User: The target is linear gramicidin synthase subunit D from Streptomyces, possibly just one domain of it: MESEMLALVARIWRDVLAVETIEPTDDFFELGGHSLLGSQVLARLGKETGARLSLRLFAECPTLESFAHAVDAEVRAGRR
The starting binder is an 81-residue minibinder: MRRQAIALLDELLDSADRFERGRIGGETAISEADETRAKLDRVYGATTSPHVKALVPFIISAVNLVKFLVKERVRRFGDPN

Predicted starting complex, target first:
């Protein structure tokens, strides 16, 4: 379910970006996310989900909700 | 300007992938990354979009990360080409 993925991604973003709160419409770049932090997010998500994820996801889907949706789609595509 | 910036990220990731697969050497990968950086600087100077102004520094940090990883791979294991 997307809400479970959103919660997972939100937790990882909060941890990596060192912020206490995050909203679905918050933008990774505007929260101070750079590519090293982005790669840490992707590595944790790869570990949790098994999906191979690219930094391109942040460029295309920069908000928490859009990014989480894209990750969910990648996870489902990979599990087929 | 957004599409242009994303295309530059794609170019960078393609260069990194070709280096990882041994299709280009480390010097070529660094040169391509530097060219991408120069193009990103021009996009940054040309855009008035707040979104693109945030996106370009993110992609520049990816350039720096790729260059670092290429240099480390060559330092530790030699140039694959």
Where do they meet?

Advisor: On a mostly helical site spanning target residues D27 to L36 and S54 to E60. In the binder's third helix, F58 nestles against target F28, F29, H34, S35 and F58, while S61 and the backbones of F58 and A62 hydrogen-bond to target S35. The first helix faces target R56, A59 and E60. All structures and outcomes here are computed, with no experimental test. Each trial mutates the best binder so far, called the template.

User: What do L13F and L55Y do?

Advisor: Computed binding goes down, with no reliable placement of the binder. L13 only grazes the target, but binder L55 rests on target F29 and A59, where tyrosine may be too bulky.

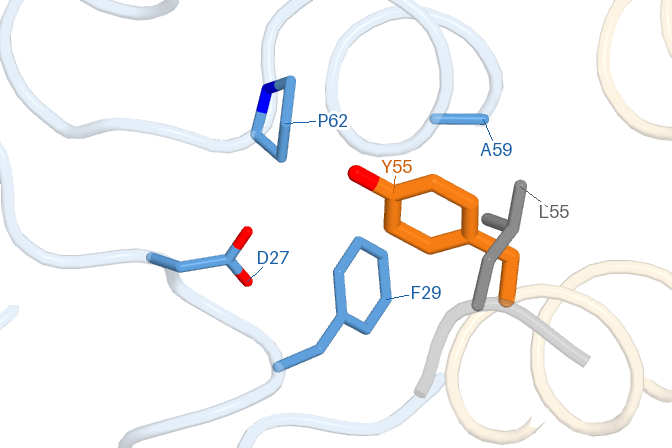
L55Y near target F29 and A59, with the old side chain gray, the new one orange and target residues blue. Only one of the repeated predictions is pictured each time, with dashes for its possible hydrogen bonds; the discussion ignores those that don't recur across predictions.

User: And L9Y, F58H and S61K?

Advisor: They bring a predicted loss and an uncertain pose. Binder L9 lies against target R56, F58 fills the aromatic patch, and S61 bonds to target S35. More polar histidine or long lysine could disturb that center, though no mutation is isolated.

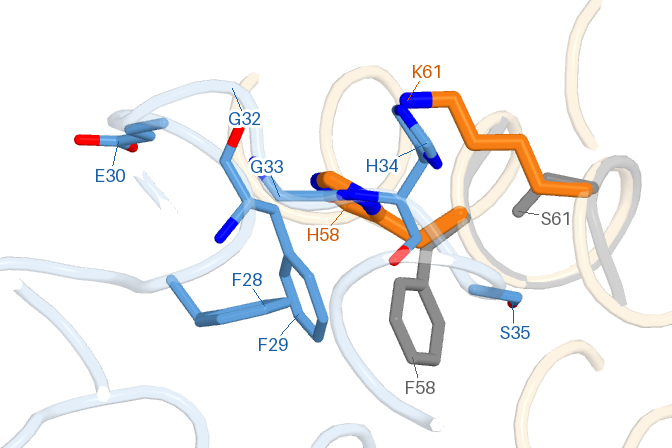
F58H and S61K, laid onto the earlier pose, near target F28, F29, H34 and S35.

User: What about I6V with S61A?

Advisor: Predicted binding is reduced, and the docking is unresolved. Valine shortens a side chain touching target A59, and alanine removes the hydroxyl available to target S35. Either could matter.

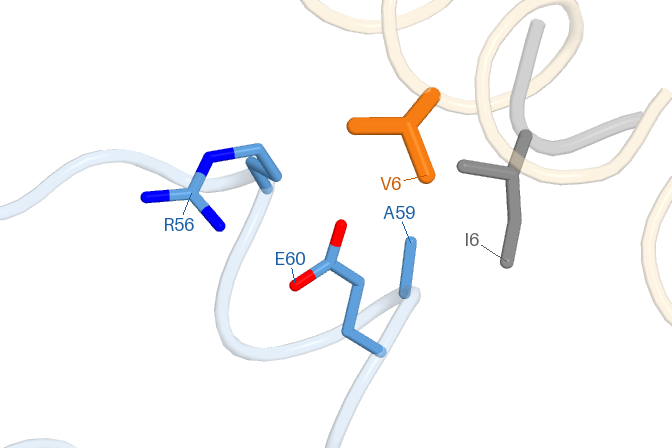
I6V beside target R56, A59 and E60.

User: How does A54L fare?

Advisor: The modelled interface improves. Alanine in the third helix hardly reaches target F29, whereas leucine packs against both F29 and E30, probably burying more nonpolar surface. A54L enters the template.

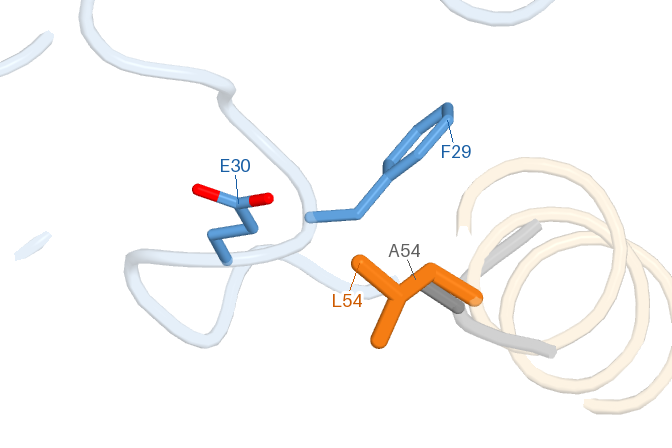
A54L beside target F29 and E30.

User: What happens with K71R?

Advisor: Predicted binding is essentially unchanged, so the template stays. Neither side chain holds a target contact. Elsewhere, binder L65 gains packing on target L36 while I6 loses it on A59.

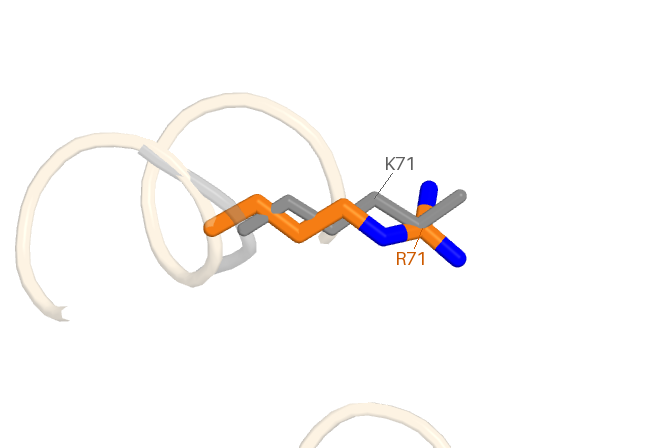
K71R, with no target residue close enough to draw.

User: And R2L, L9F and L54R?

Advisor: The predicted effect is negative, with no dependable pose. Leucine cannot make R2's side-chain hydrogen bonds to the backbone of target A59 and E60. The other mutations put a ring by target R56 and a charge by F29, so the cause is ambiguous.

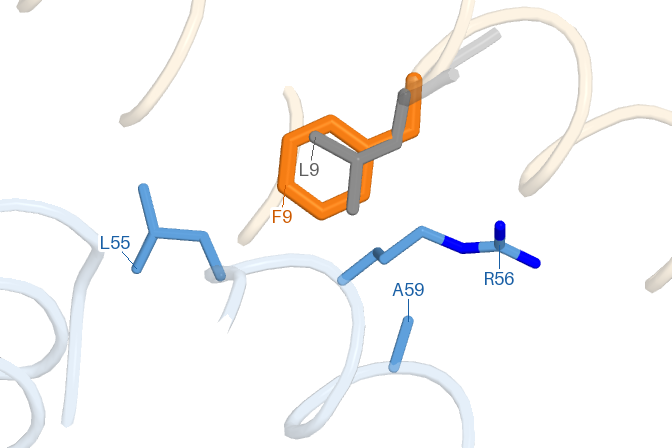
L9F near target L55, R56 and A59.

User: What do G26A and L54F give?

Advisor: Computed binding falls, and the binder's position becomes unclear. G26, in the second helix, has no lasting target contact. Phenylalanine may fit target F29 and E30 less well than leucine, though G26A could affect the fold.

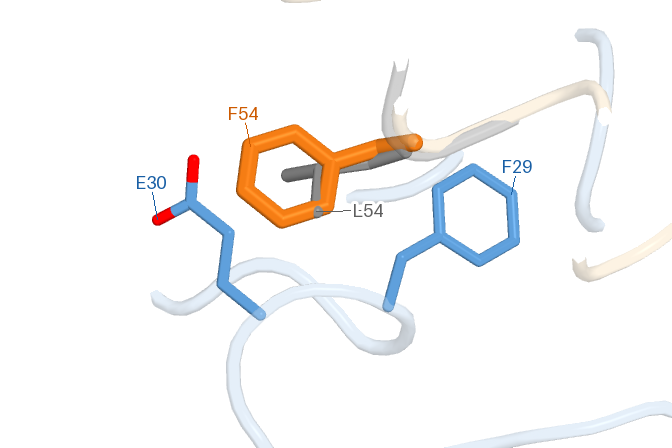
L54F beside target F29 and E30.

User: How about L55E, F58L and S61E?

Advisor: The modelled interface deteriorates sharply, leaving no trustworthy pose. Acids replace the binder's contacts with target F29, A59 and S35, and its central ring disappears. Burying charge while losing aromatic packing is plausibly costly.

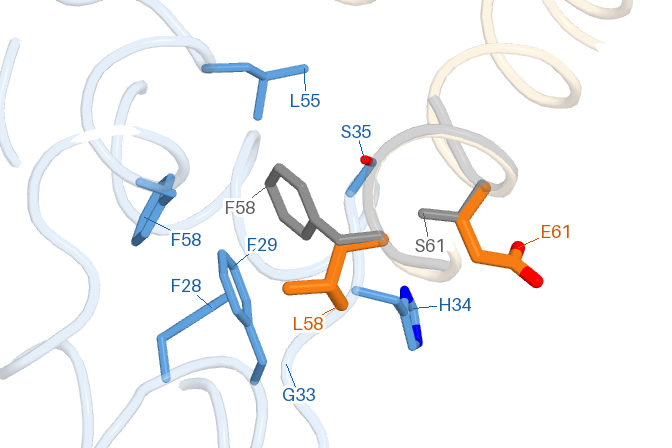
F58L and S61E, laid onto the earlier pose, near target F28, F29, H34 and S35.

User: And L9A, L54F and L65I?

Advisor: The predicted loss is large, and no clear binding mode emerges. Alanine offers target R56 less surface, phenylalanine adds bulk by F29, and isoleucine reshapes a light contact near L36. Their shares cannot be separated.

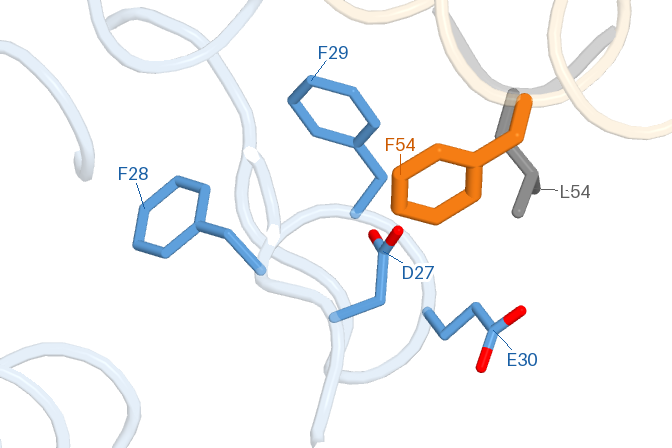
L54F, laid onto the earlier pose, near target F29 and E30.

User: What does P50R do?

Advisor: Computed binding goes up. Proline makes no steady contact, but arginine forms a salt bridge with target E30, the likely source of the gain. Binder L65 also settles against target L36. The template takes P50R.

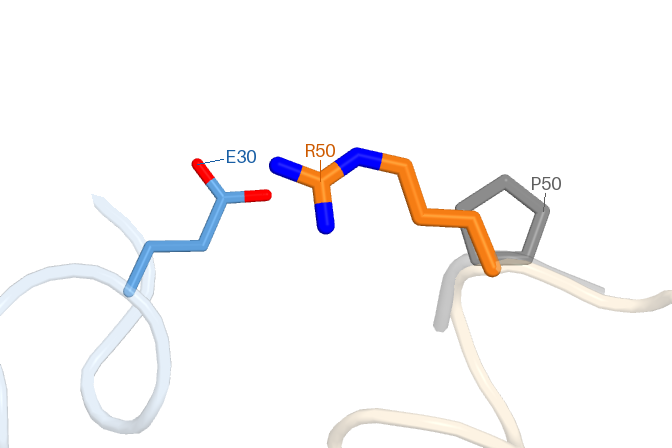
P50R with target E30.

User: What about I6E with L65Y?

Advisor: Predicted binding is greatly reduced, and the pose is in doubt. I6 only brushes the target here, but glutamate would sit near acidic target E60. Tyrosine might also crowd target L36, where L65 packs.

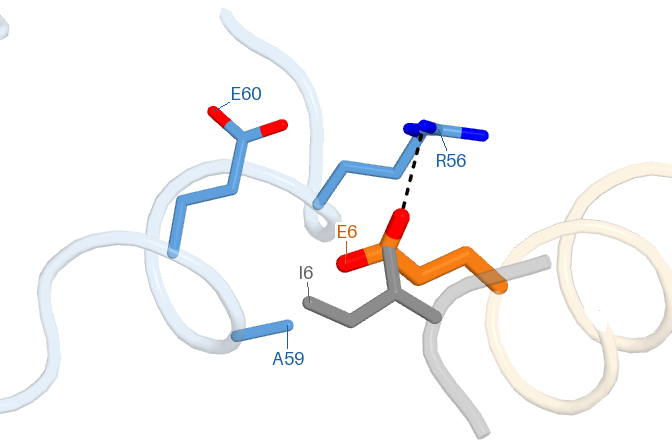
I6E near target R56, A59 and E60.

User: And T36I?

Advisor: The predicted effect is about neutral. This second-helix position has no stable target contact with either residue, and the template keeps threonine.

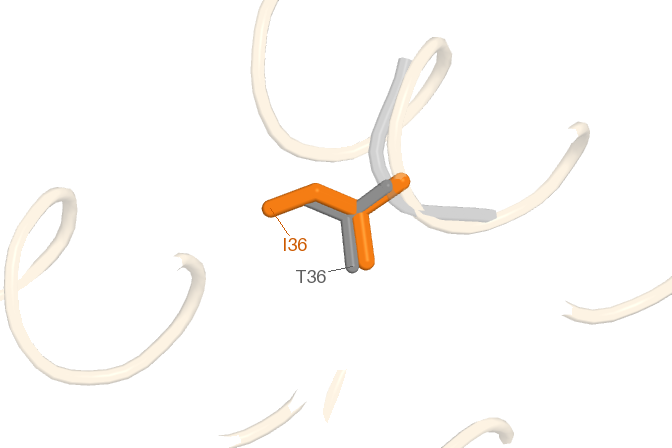
T36I, with no target residue within drawing range.

User: How does L9M fare?

Advisor: The modelled interface deteriorates. Methionine keeps leucine's contact with target R56 and adds target L55, so more contacts need not help. Leucine's branched, less flexible shape may fit better.

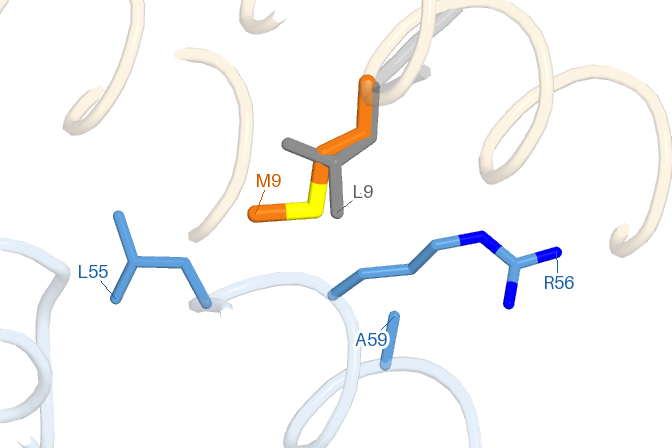
L9M near target L55, R56 and A59.

User: What do N64P and R73H do?

Advisor: They give a predicted gain, and both join the template. Neither third-helix position contacts the target steadily, before or after. Binder L65 gains packing on target S35 while A62 loses its backbone hydrogen bond there, which does not clearly explain the result.

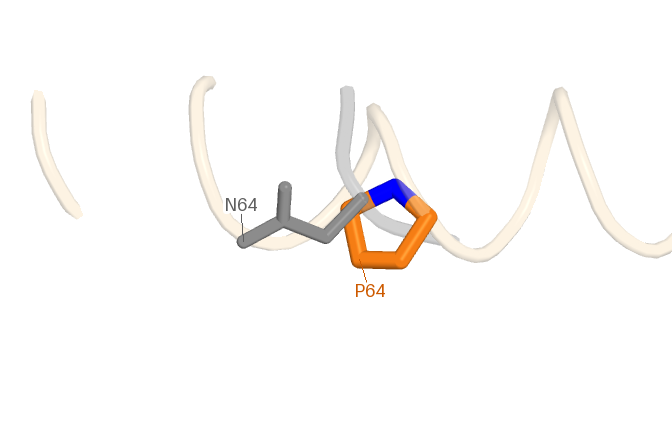
N64P, with no target residue near enough to show.

User: And S15A with P57N?

Advisor: Predicted binding is improved, and both are carried forward. Neither position engages the target in either form. Alanine favors helices and removing proline may relax the third helix, but that is conjecture.

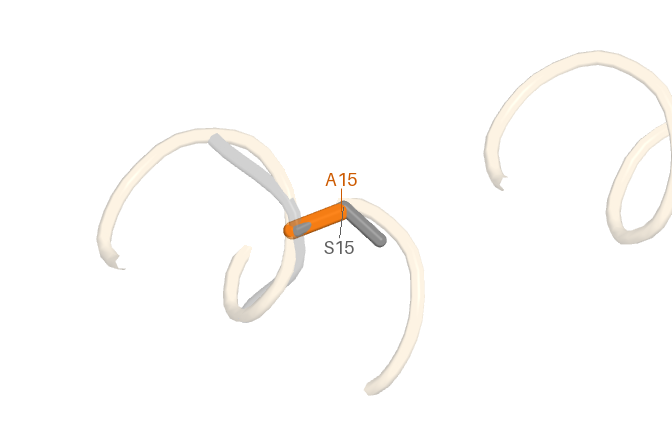
S15A, with no target residue close enough to appear.

User: What happens with L54Y?

Advisor: Computed binding drops steeply. Tyrosine still lies against target F29 and E30, but binder R2 loses its salt bridge with target E60. The larger ring may shift the binder, consistent with the losses in both trials containing L54F.

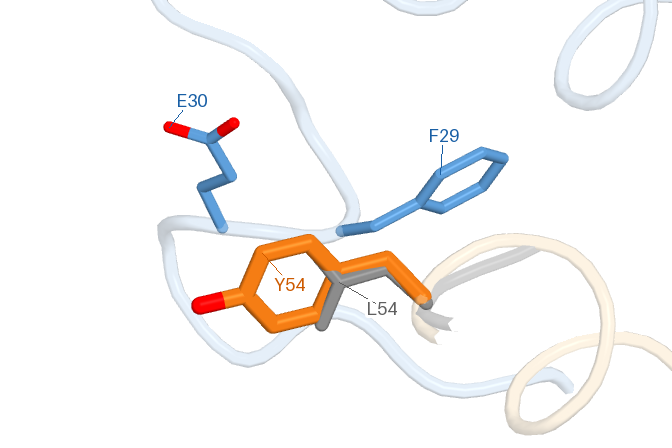
L54Y beside target F29 and E30.

User: And L9Q?

Advisor: The predicted effect is strongly negative, and the binder has no convincing placement. Leucine packs along target R56, and a polar amide probably suits that arginine's hydrocarbon stem poorly.

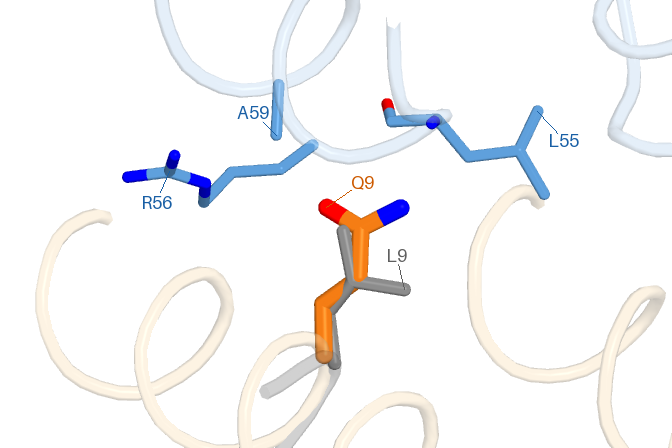
L9Q near target L55, R56 and A59.

User: What about Q4R, E20K and H51K?

Advisor: The modelled interface improves, and all three enter the template. H51 only skims target D27 and P62, whereas lysine forms a salt bridge with target E30. Positions 4 and 20 make no steady contact but add positive charge, so H51K cannot take sole credit.

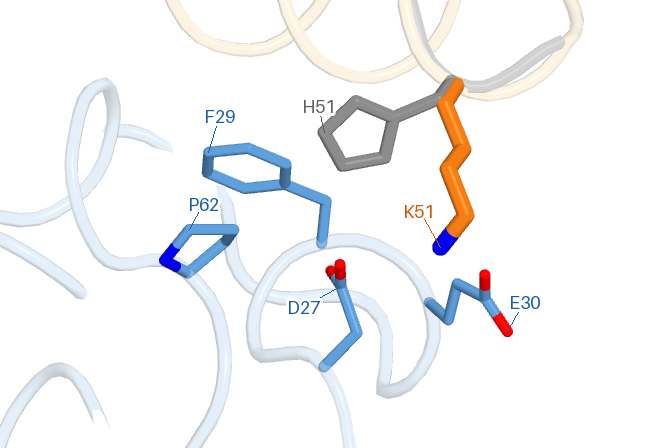
H51K near target D27, F29, E30 and P62.

User: Which design is best overall?

Advisor: The one carrying Q4R, S15A, E20K, P50R, H51K, A54L, P57N, N64P and R73H, with a confidently modelled interface and far better predicted binding than the start: MRRRAIALLDELLDAADRFKRGRIGGETAISEADETRAKLDRVYGATTSRKVKLLVNFIISAVPLVKFLVKEHVRRFGDPN

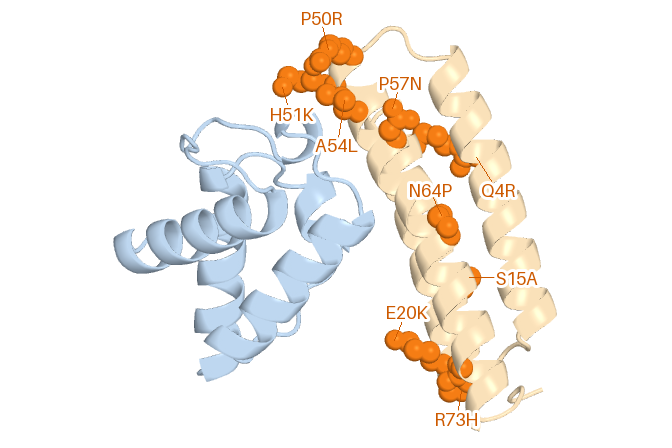
The final complex, with the target pale blue, the binder pale orange and side chains that differ from the start as orange spheres.

User: So what does this target want from a binder?

Advisor: The predictions favor a hydrophobic center with complementary charges around it. Binder F58 occupies the target's aromatic patch, leucines 54 and 55 cover target F29, L65 meets target L36, and small, polar S61 hydrogen-bonds to target S35. Support for binder positions 55, 58, 61 and 65 comes only from contacts and combined mutations.

At the edges, the predictions favor binder R50 and K51 facing target E30, and retain R2 by target E60 and D10 by target R56. Leucine is the preferred residue tried at binder positions 9 and 54. Avoid glutamine or methionine at 9 and aromatic rings at 54, and be wary of charges in the center.